# Mutating a minibinder against an acyl-CoA thioesterase

The target is an acyl-CoA thioesterase from Arcobacteraceae.

Target sequence: MAKEKRDLPTKVKLTMLMTPSMANFSGVNVHGGEILKLLDQVAYACATQYCKTYVVTLSSDLVLFKNPIKVGSLVTFKAKINYTGTTSMEIGIKVISTDVKTKEKIHTNTCYFTMISVDENMKPKPVPKYIPITKKEKQRYKGALKRRKFRENLQNKS

Starting binder: MKKIKVVYKDGDDDKTINFGKENEPTVSEENGWVIIHAKAPPPSPDIKNPDELVDYDFWIKKEFVKSIEEQ

The two are predicted to dock like this:
Amino acid sequence: MAKEKRDLPTKVKLTMLMTPSMANFSGVNVHGGEILKLLDQVAYACATQYCKTYVVTLSSDLVLFKNPIKVGSLVTFKAKINYTGTTSMEIGIKVISTDVKTKEKIHTNTCYFTMISVDENMKPKPVPKYIPITKKEKQRYKGALKRRKFRENLQNKS
Amino acid sequence: MKKIKVVYKDGDDDKTINFGKENEPTVSEENGWVIIHAKAPPPSPDIKNPDELVDYDFWIKKEFVKSIEEQ
């Protein structure tokens, strides 16, 4: 039982070349909508691999690191399970842009997707509980708890 | 300066997220998303100054939103 939960896949990595068809109006930077679509796809893949059900996206917390993603770069999306609630999962995604000529890597942003496991009737369905083991996993888990508490903010000021 | 309170469904539970005046929140909608644009403490462990507010977007699918209050 604990062995089965530990053996579940918790990571997905996707690397894609940013093509001219993905450009915004500048012609040189990738459109934010294209990046969001890829983020949602990677978050879905990570979550559904883990819980083995259909999943839907609830929300995303996006931290903006004012480094635009350029057409022609290789962009890597590194997704990991950070935390599970009863029917929900938080997926943390780092976005790294690599210049293909210089090999320079830039961490462009990090986001946190909350995904909900659902059954055939689109009702929430329990997920296997994620238990962090390594120091890094525990750190990411604690980060997810802080983000949940921030969103559940007790500042009901009137 | 405005506060924004969003109530939304998270699985079987209702959840609330509050943005105070210090967060400078604004709300928009795009392609089925409700988006709160704000300044917030960094949620990433890689940031050295946890008291420094950074640009933060909270995107939530509109179908899960129960209410939005601007004050």

All structures and effects on binding described here are computer predictions, not measurements.

## Design 1: K15R

What happens when Lys15, in the binder's second strand, becomes arginine?

Result: Predicted affinity is about the same, so the starting binder remains the working design. The lysine has no consistent contact with the target. Arginine forms a salt bridge with target Glu152 but also approaches the positive charge of target Arg148, so attraction and repulsion may cancel.

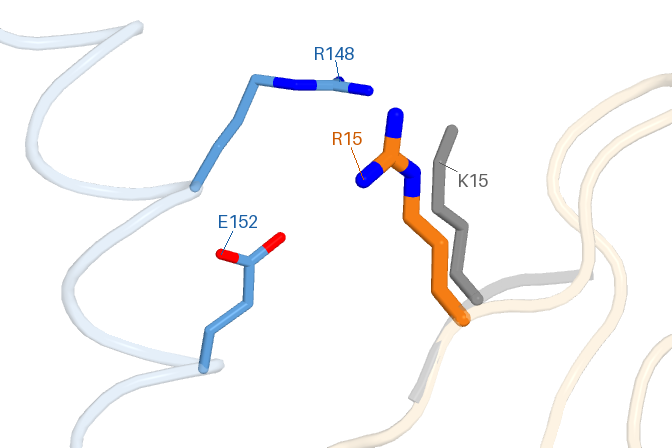
K15R beside target Arg148 and Glu152, with the old side chain in gray, the new one in orange and target residues in blue. Each close-up shows one of several predicted models, with close polar atoms joined by dashes; the text goes by what most predictions agree on, which may be fewer bonds.

## Design 2: P42F

How does the binder fare with phenylalanine in place of its loop residue Pro42?

Result: It ranks far better and becomes the working design. Where proline makes no lasting contact, phenylalanine lies against target Asp61, Val63, Tyr112, Arg147 and Phe150. Nearby, binder Ala40 also gains contact with target Phe150. The ring probably fills a space between the target's strands and helix, burying its surface among aliphatic and aromatic groups.

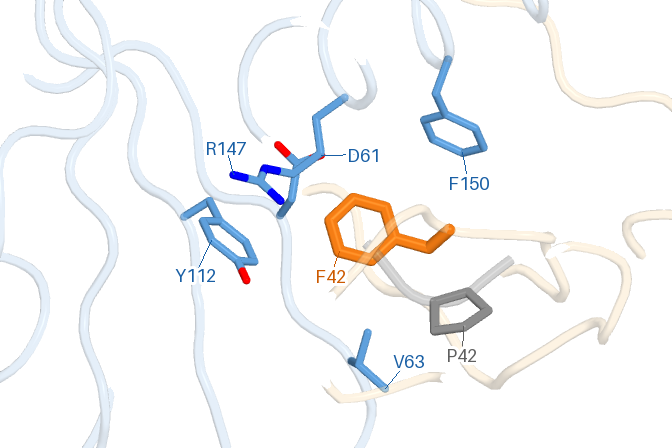
P42F with target Asp61, Val63, Tyr112, Arg147 and Phe150.

## Design 3: W59A

What follows if Trp59, in the binder's fifth strand, changes to alanine?

Result: Predicted affinity is higher, and W59A joins the working design. The tryptophan's contact with target Leu36 disappears, while the backbone hydrogen bond to target Ser60 stays. Elsewhere, binder Asn18 gains hydrogen bonds to the backbone of target Leu154 and Lys157. Perhaps the bulky ring crowds the paired strands, and a small side chain lets the binder settle differently.

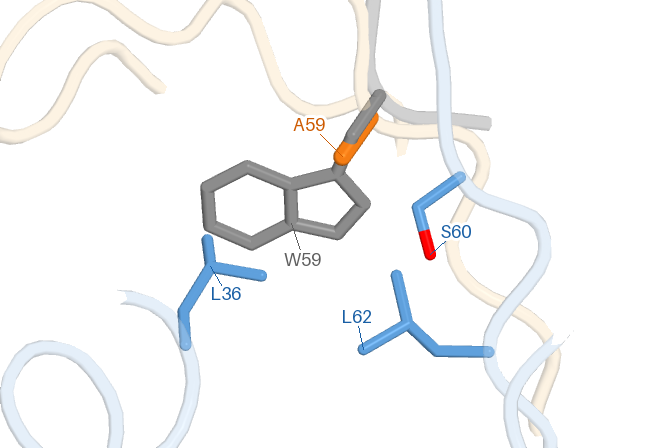
W59A with target Leu36, Ser60 and Leu62.

## Design 4: I17L, W33F, P41A and D46E

What do I17L in the second strand, W33F in the fourth, and the loop mutations P41A and D46E do together?

Result: The design ranks better, and all four are carried forward. Binder Leu17 keeps the contact with target Leu154 and adds Arg151. Binder Phe33 still rests on target Leu36, Asp40 and Thr57, but lacks tryptophan's reach to Ser59 and Phe113. As before, position 41 only grazes target Phe150, and position 46 meets target Phe65, His107 and Thr110. The leucine's extra packing may help, but no single mutation can be credited.

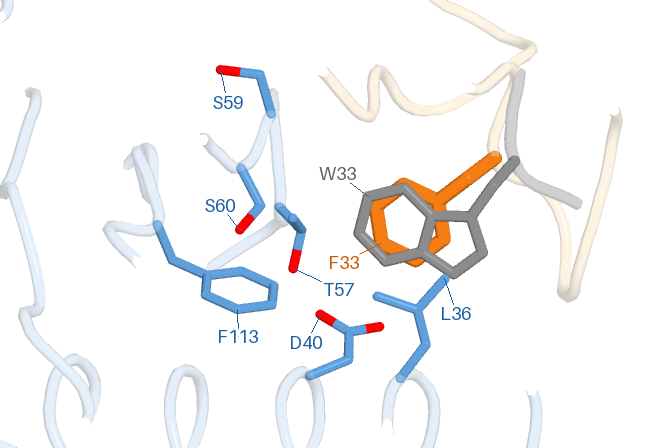
W33F with target Leu36, Asp40, Thr57, Ser59, Ser60 and Phe113.

## Design 5: S44N, E46H, V54A and D57V

Where does a design rank with S44N and E46H in a loop, plus V54A and D57V in the fifth strand?

Result: It ranks worse than the working design and is set aside. Binder Asn44 and His46 touch the target but lose the hydrogen bonds to its Tyr112 and Thr110. Binder Ala54 gives up a faint contact with target Val63. Although binder Val57 adds packing against target Leu64, binder Asp55 loses its backbone hydrogen bond to that residue. The lost bonds plausibly outweigh the new packing.

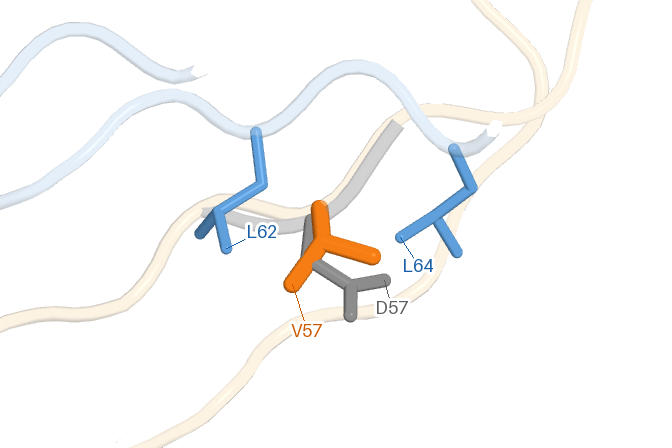
D57V with target Leu62 and Leu64.

## Design 6: E46S

What is the effect of serine in place of Glu46 in the binder's loop?

Result: The ranking hardly moves, and Glu46 stays. Serine keeps the hydrogen bond to target Thr110 but no longer lies against Phe65 and His107. New packing elsewhere, including binder Ile47 against target Val63, may make up the difference.

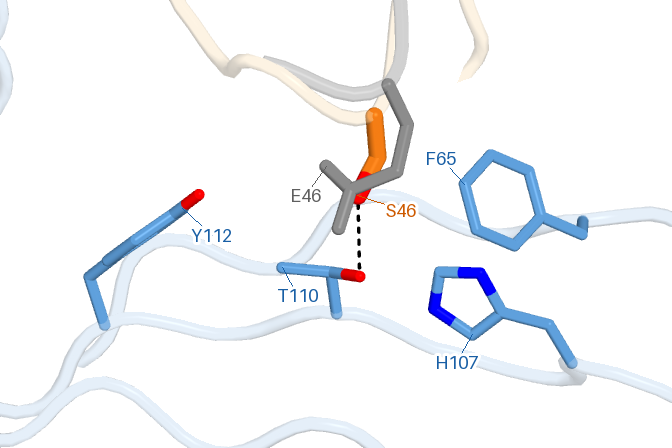
E46S with target Phe65, His107, Thr110 and Tyr112.

## Design 7: S44L

And if Ser44, in the same loop, becomes leucine?

Result: Predicted affinity is essentially unchanged, so the working design keeps serine. Leucine trades the hydrogen bond to target Tyr112 for packing against target Val63, Phe65, Thr110 and Tyr112, while binder Glu46 loses its contact with that phenylalanine. The exchange appears roughly even.

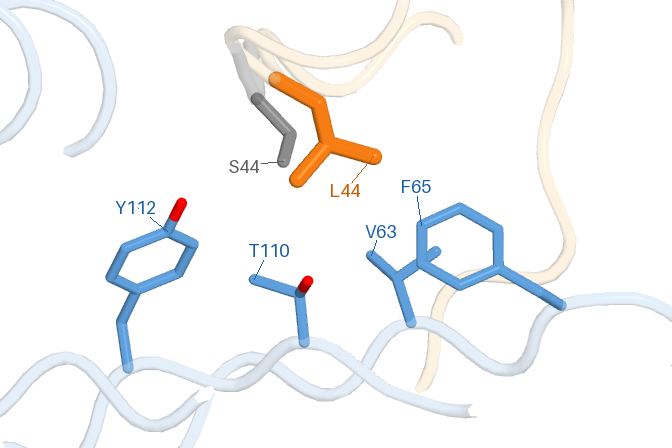
S44L with target Val63, Phe65, Thr110 and Tyr112.

## Design 8: L17Q, G20F, F33Y and I60T

How do the strand mutations L17Q, F33Y and I60T combine with G20F in a loop?

Result: Predicted affinity is far lower, and none is kept. Binder Tyr33 adds a hydrogen bond to target Asp40, and binder Phe20 leans on target Lys157. However, binder Gln17 loses target Arg151, and binder Thr60 replaces packing against target Leu58 with a hydrogen bond to its backbone. Binder Asn18 and Phe19 also lose contacts near the target's C-terminus. Polar groups must shed water to be buried, which may cost more here than the new bonds repay, though the individual effects are unresolved.

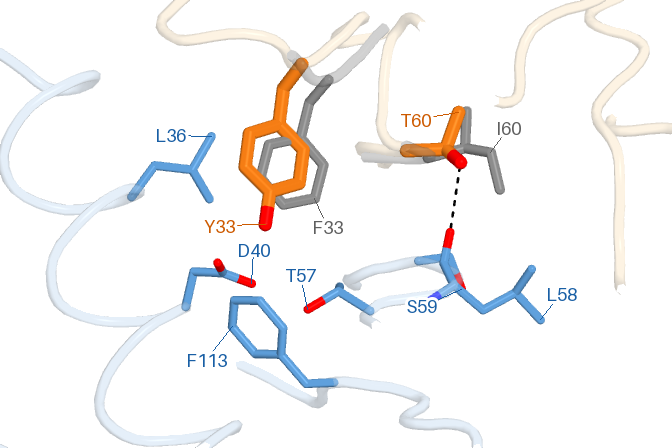
F33Y and I60T with target Leu36, Asp40, Thr57, Leu58, Ser59 and Phe113.

## Design 9: A40V

What does valine do in place of Ala40, in the binder's fourth strand?

Result: The two designs rank about level, and alanine remains. Either side chain sits against target Phe150. The larger one finds no new partner, which may explain why its extra carbons add little.

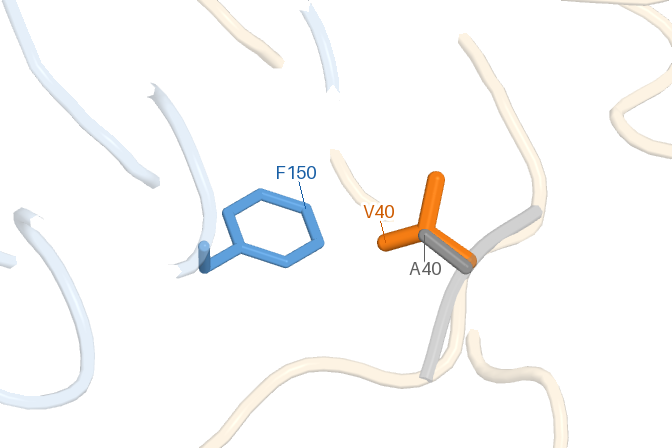
A40V with target Phe150.

## Design 10: T16S, F33I, A40S and D57L

What comes of making T16S, F33I, A40S and D57L, all in binder strands?

Result: This design ranks far worse, so the working design stands. Binder Ile33 loses the ring's contacts with target Leu36, Asp40 and Thr57, and binder Ser40 only brushes target Phe150. Binder Leu57 keeps the backbone bond to target Leu62 without the packing, while position 16 remains marginal. Binder Asn18 also loses hydrogen bonds. Removing the ring at 33 is a plausible contributor, but it is not isolated here.

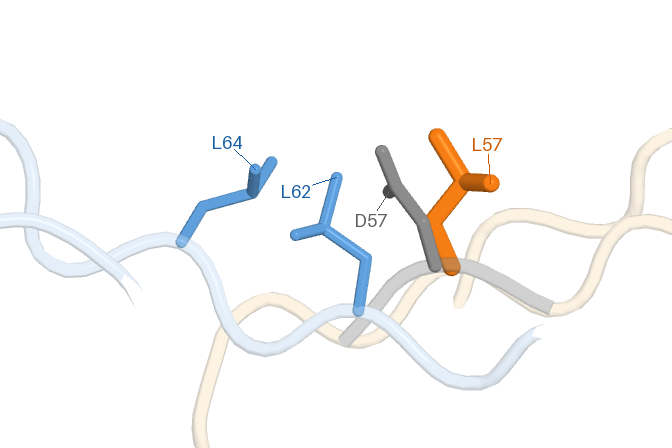
D57L with target Leu62 and Leu64.

## Design 11: D55V

How does the binder respond when Asp55, in its fifth strand, becomes valine?

Result: There is little change in predicted affinity, and Asp55 is retained. Both residues touch target Leu64 and pair with it through the backbone, although the variant loses the hydrogen bond from binder Ser44 to target Tyr112. Position 55 seems to work mainly through its backbone, which needs no charged side chain.

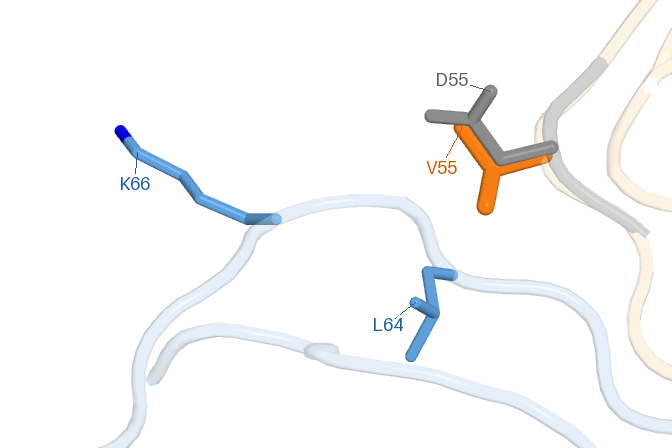
D55V with target Leu64 and Lys66.

## Design 12: E22K, E46Q, Y56F and A59G

What if the loop mutations E22K and E46Q accompany Y56F and A59G in the fifth strand?

Result: The combination ranks worse and is dropped. Binder Lys22 turns a salt bridge with target Lys157 into a meeting of like charges. Binder Gln46 loses target His107 and the hydrogen bond to Thr110, and binder Phe56 lacks the hydroxyl that bonds to target Asp61. Binder Gly59 still pairs with target Ser60, though glycine may loosen the strand. Any of these could contribute.

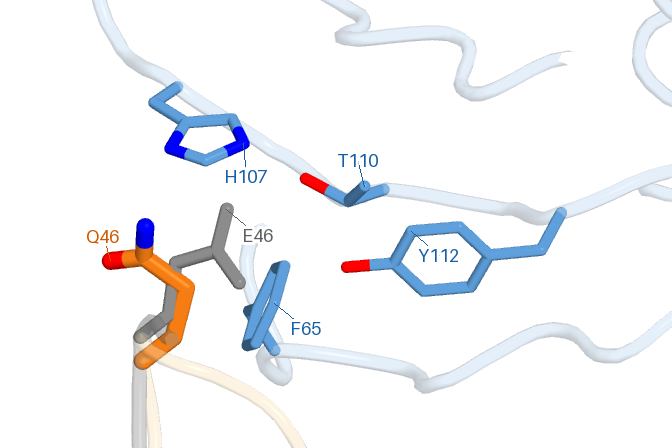
E46Q with target Phe65, His107, Thr110 and Tyr112.

## Design 13: E30N

What happens with asparagine in place of Glu30, in the binder's third strand?

Result: It ranks about the same, leaving the working design as it is. Glutamate rests against target Gly33, whereas the shorter asparagine only skims target His31, Gly33 and Leu36. That contact apparently contributes little.

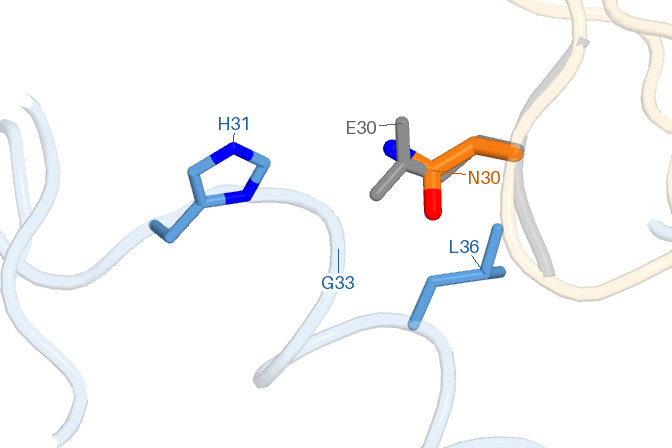
E30N with target His31, Gly33 and Leu36.

## Design 14: T16Y, N18W, F42D and P43V

How does the binder fare with T16Y and N18W in its second strand, and F42D and P43V in a loop?

Result: Its predicted affinity is far lower, and the mutations are discarded. Binder Tyr16 and Trp18 both engage target Gln155, but binder Asp42 loses all of the phenylalanine's contacts, and binder Val43 loses target Lys146. The loop's hydrogen bonds to target Thr110 and Tyr112 also vanish. Given the effect of P42F alone, F42D is the likeliest cause: it removes the ring and offers a negative charge to a site that includes target Asp61.

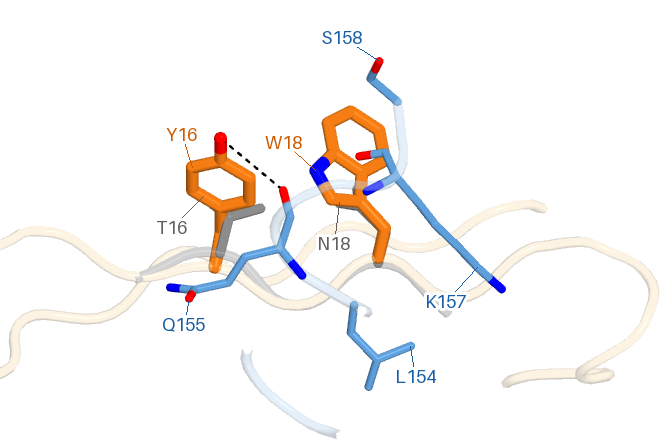
N18W and T16Y with target Leu154, Gln155, Lys157 and Ser158.

## Design 15: F33Q

What does glutamine do in place of Phe33, in the binder's fourth strand?

Result: The design ranks worse, so phenylalanine stays. Glutamine makes only a glancing contact with target Ser60 and abandons Leu36, Asp40 and Thr57. The salt bridge between binder Lys61 and target Asp40 goes too. This single mutation suggests that a flexible polar chain cannot replace a broad aromatic surface here.

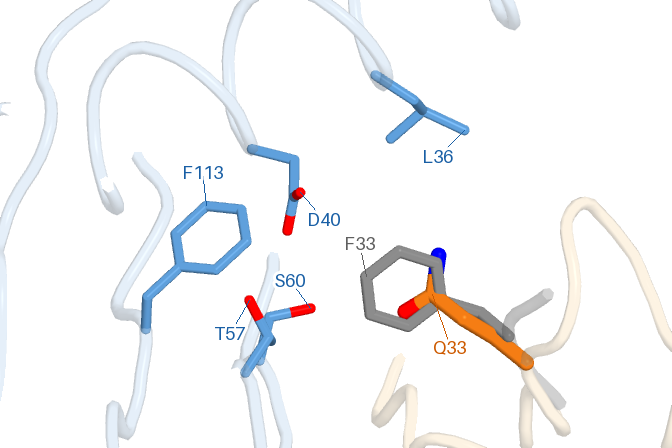
F33Q with target Leu36, Asp40, Thr57, Ser60 and Phe113.

## Design 16: A59S

What follows when Ala59, in the binder's fifth strand, becomes serine?

Result: Predicted affinity holds about steady, and alanine is kept. The backbone bond to target Ser60 persists, and binder Glu30 gains a hydrogen bond to target His31. The outcome fits the idea that small size matters more than polarity at this position.

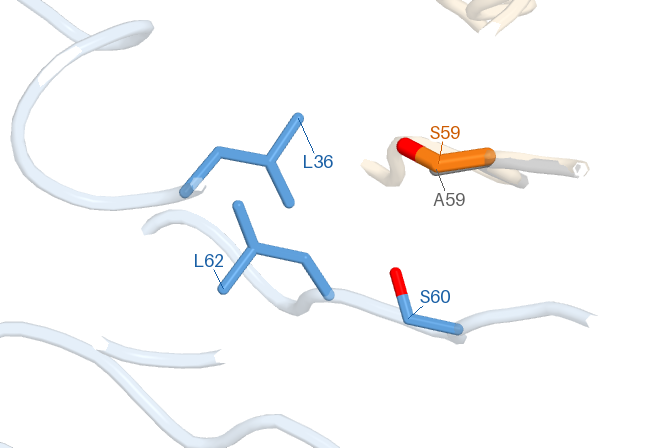
A59S with target Leu36, Ser60 and Leu62.

## Design 17: K9M

How does methionine compare with Lys9 in the binder's first strand?

Result: Neither clearly outranks the other, so lysine remains. Both make only slight contact with target Leu58, probably too little for the change in charge to matter.

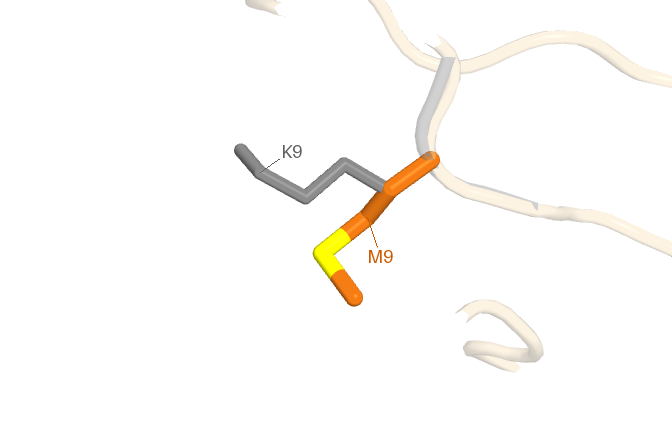
K9M, with no target residue near enough to be drawn.

## Design 18: N31A

What is the effect of alanine in place of the binder's loop residue Asn31?

Result: The ranking is much the same, and the mutation is not adopted. A hydrogen bond to the backbone of target Gly33 gives way to packing against target Leu36, while binder Glu30 gains a hydrogen bond to target His31. These changes may offset one another.

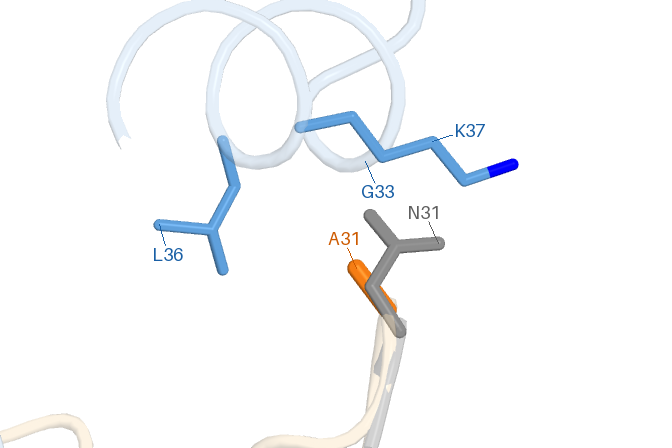
N31A with target Gly33, Leu36 and Lys37.

## The final binder and what the target wants

The best overall is design 4, which carries I17L, W33F, P41A, P42F, D46E and W59A. It ranks far better than the starting binder, and its interface is predicted with confidence.

Final binder: MKKIKVVYKDGDDDKTLNFGKENEPTVSEENGFVIIHAKAAFPSPEIKNPDELVDYDFAIKKEFVKSIEEQ

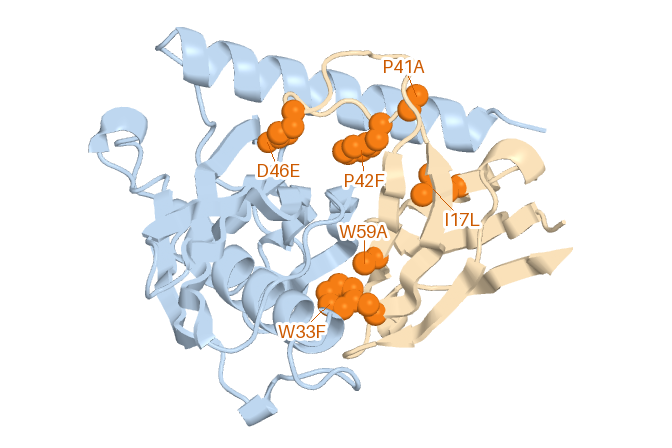
The final complex, with the target in pale blue, the binder in pale orange and side chains that differ from the start as orange spheres.

The predictions favor a binder strand that pairs with the target's own, with binder positions 55, 57, 59 and 61 bonding through the backbone to target Leu64, Leu62, Ser60 and Leu58. Position 59 does best with a small side chain, alanine or serine, while glycine appears only in a combination that ranks worse. Binder Tyr8, Ile60 and Phe64 supply nonpolar cover for target Leu58.

The clearest side-chain preferences are for aromatic rings. Binder Phe42 nestles among target Val63, Tyr112 and Phe150, and binder Phe33 covers target Leu36, Asp40 and Thr57. Less directly, the combined mutations support keeping binder Leu17, Asn18 and a negative charge at 22 near the target's C-terminus, along with a hydrogen-bonding residue at 46 for target Thr110.

Binder positions 9, 15, 30, 31, 40, 44 and 55 tolerate the single mutations tried, with no clear gain. The predictions disfavor removing the ring at 33 or 42, placing tryptophan at 59, and combining mutations that strip away established packing or hydrogen bonds, even when new contacts appear elsewhere.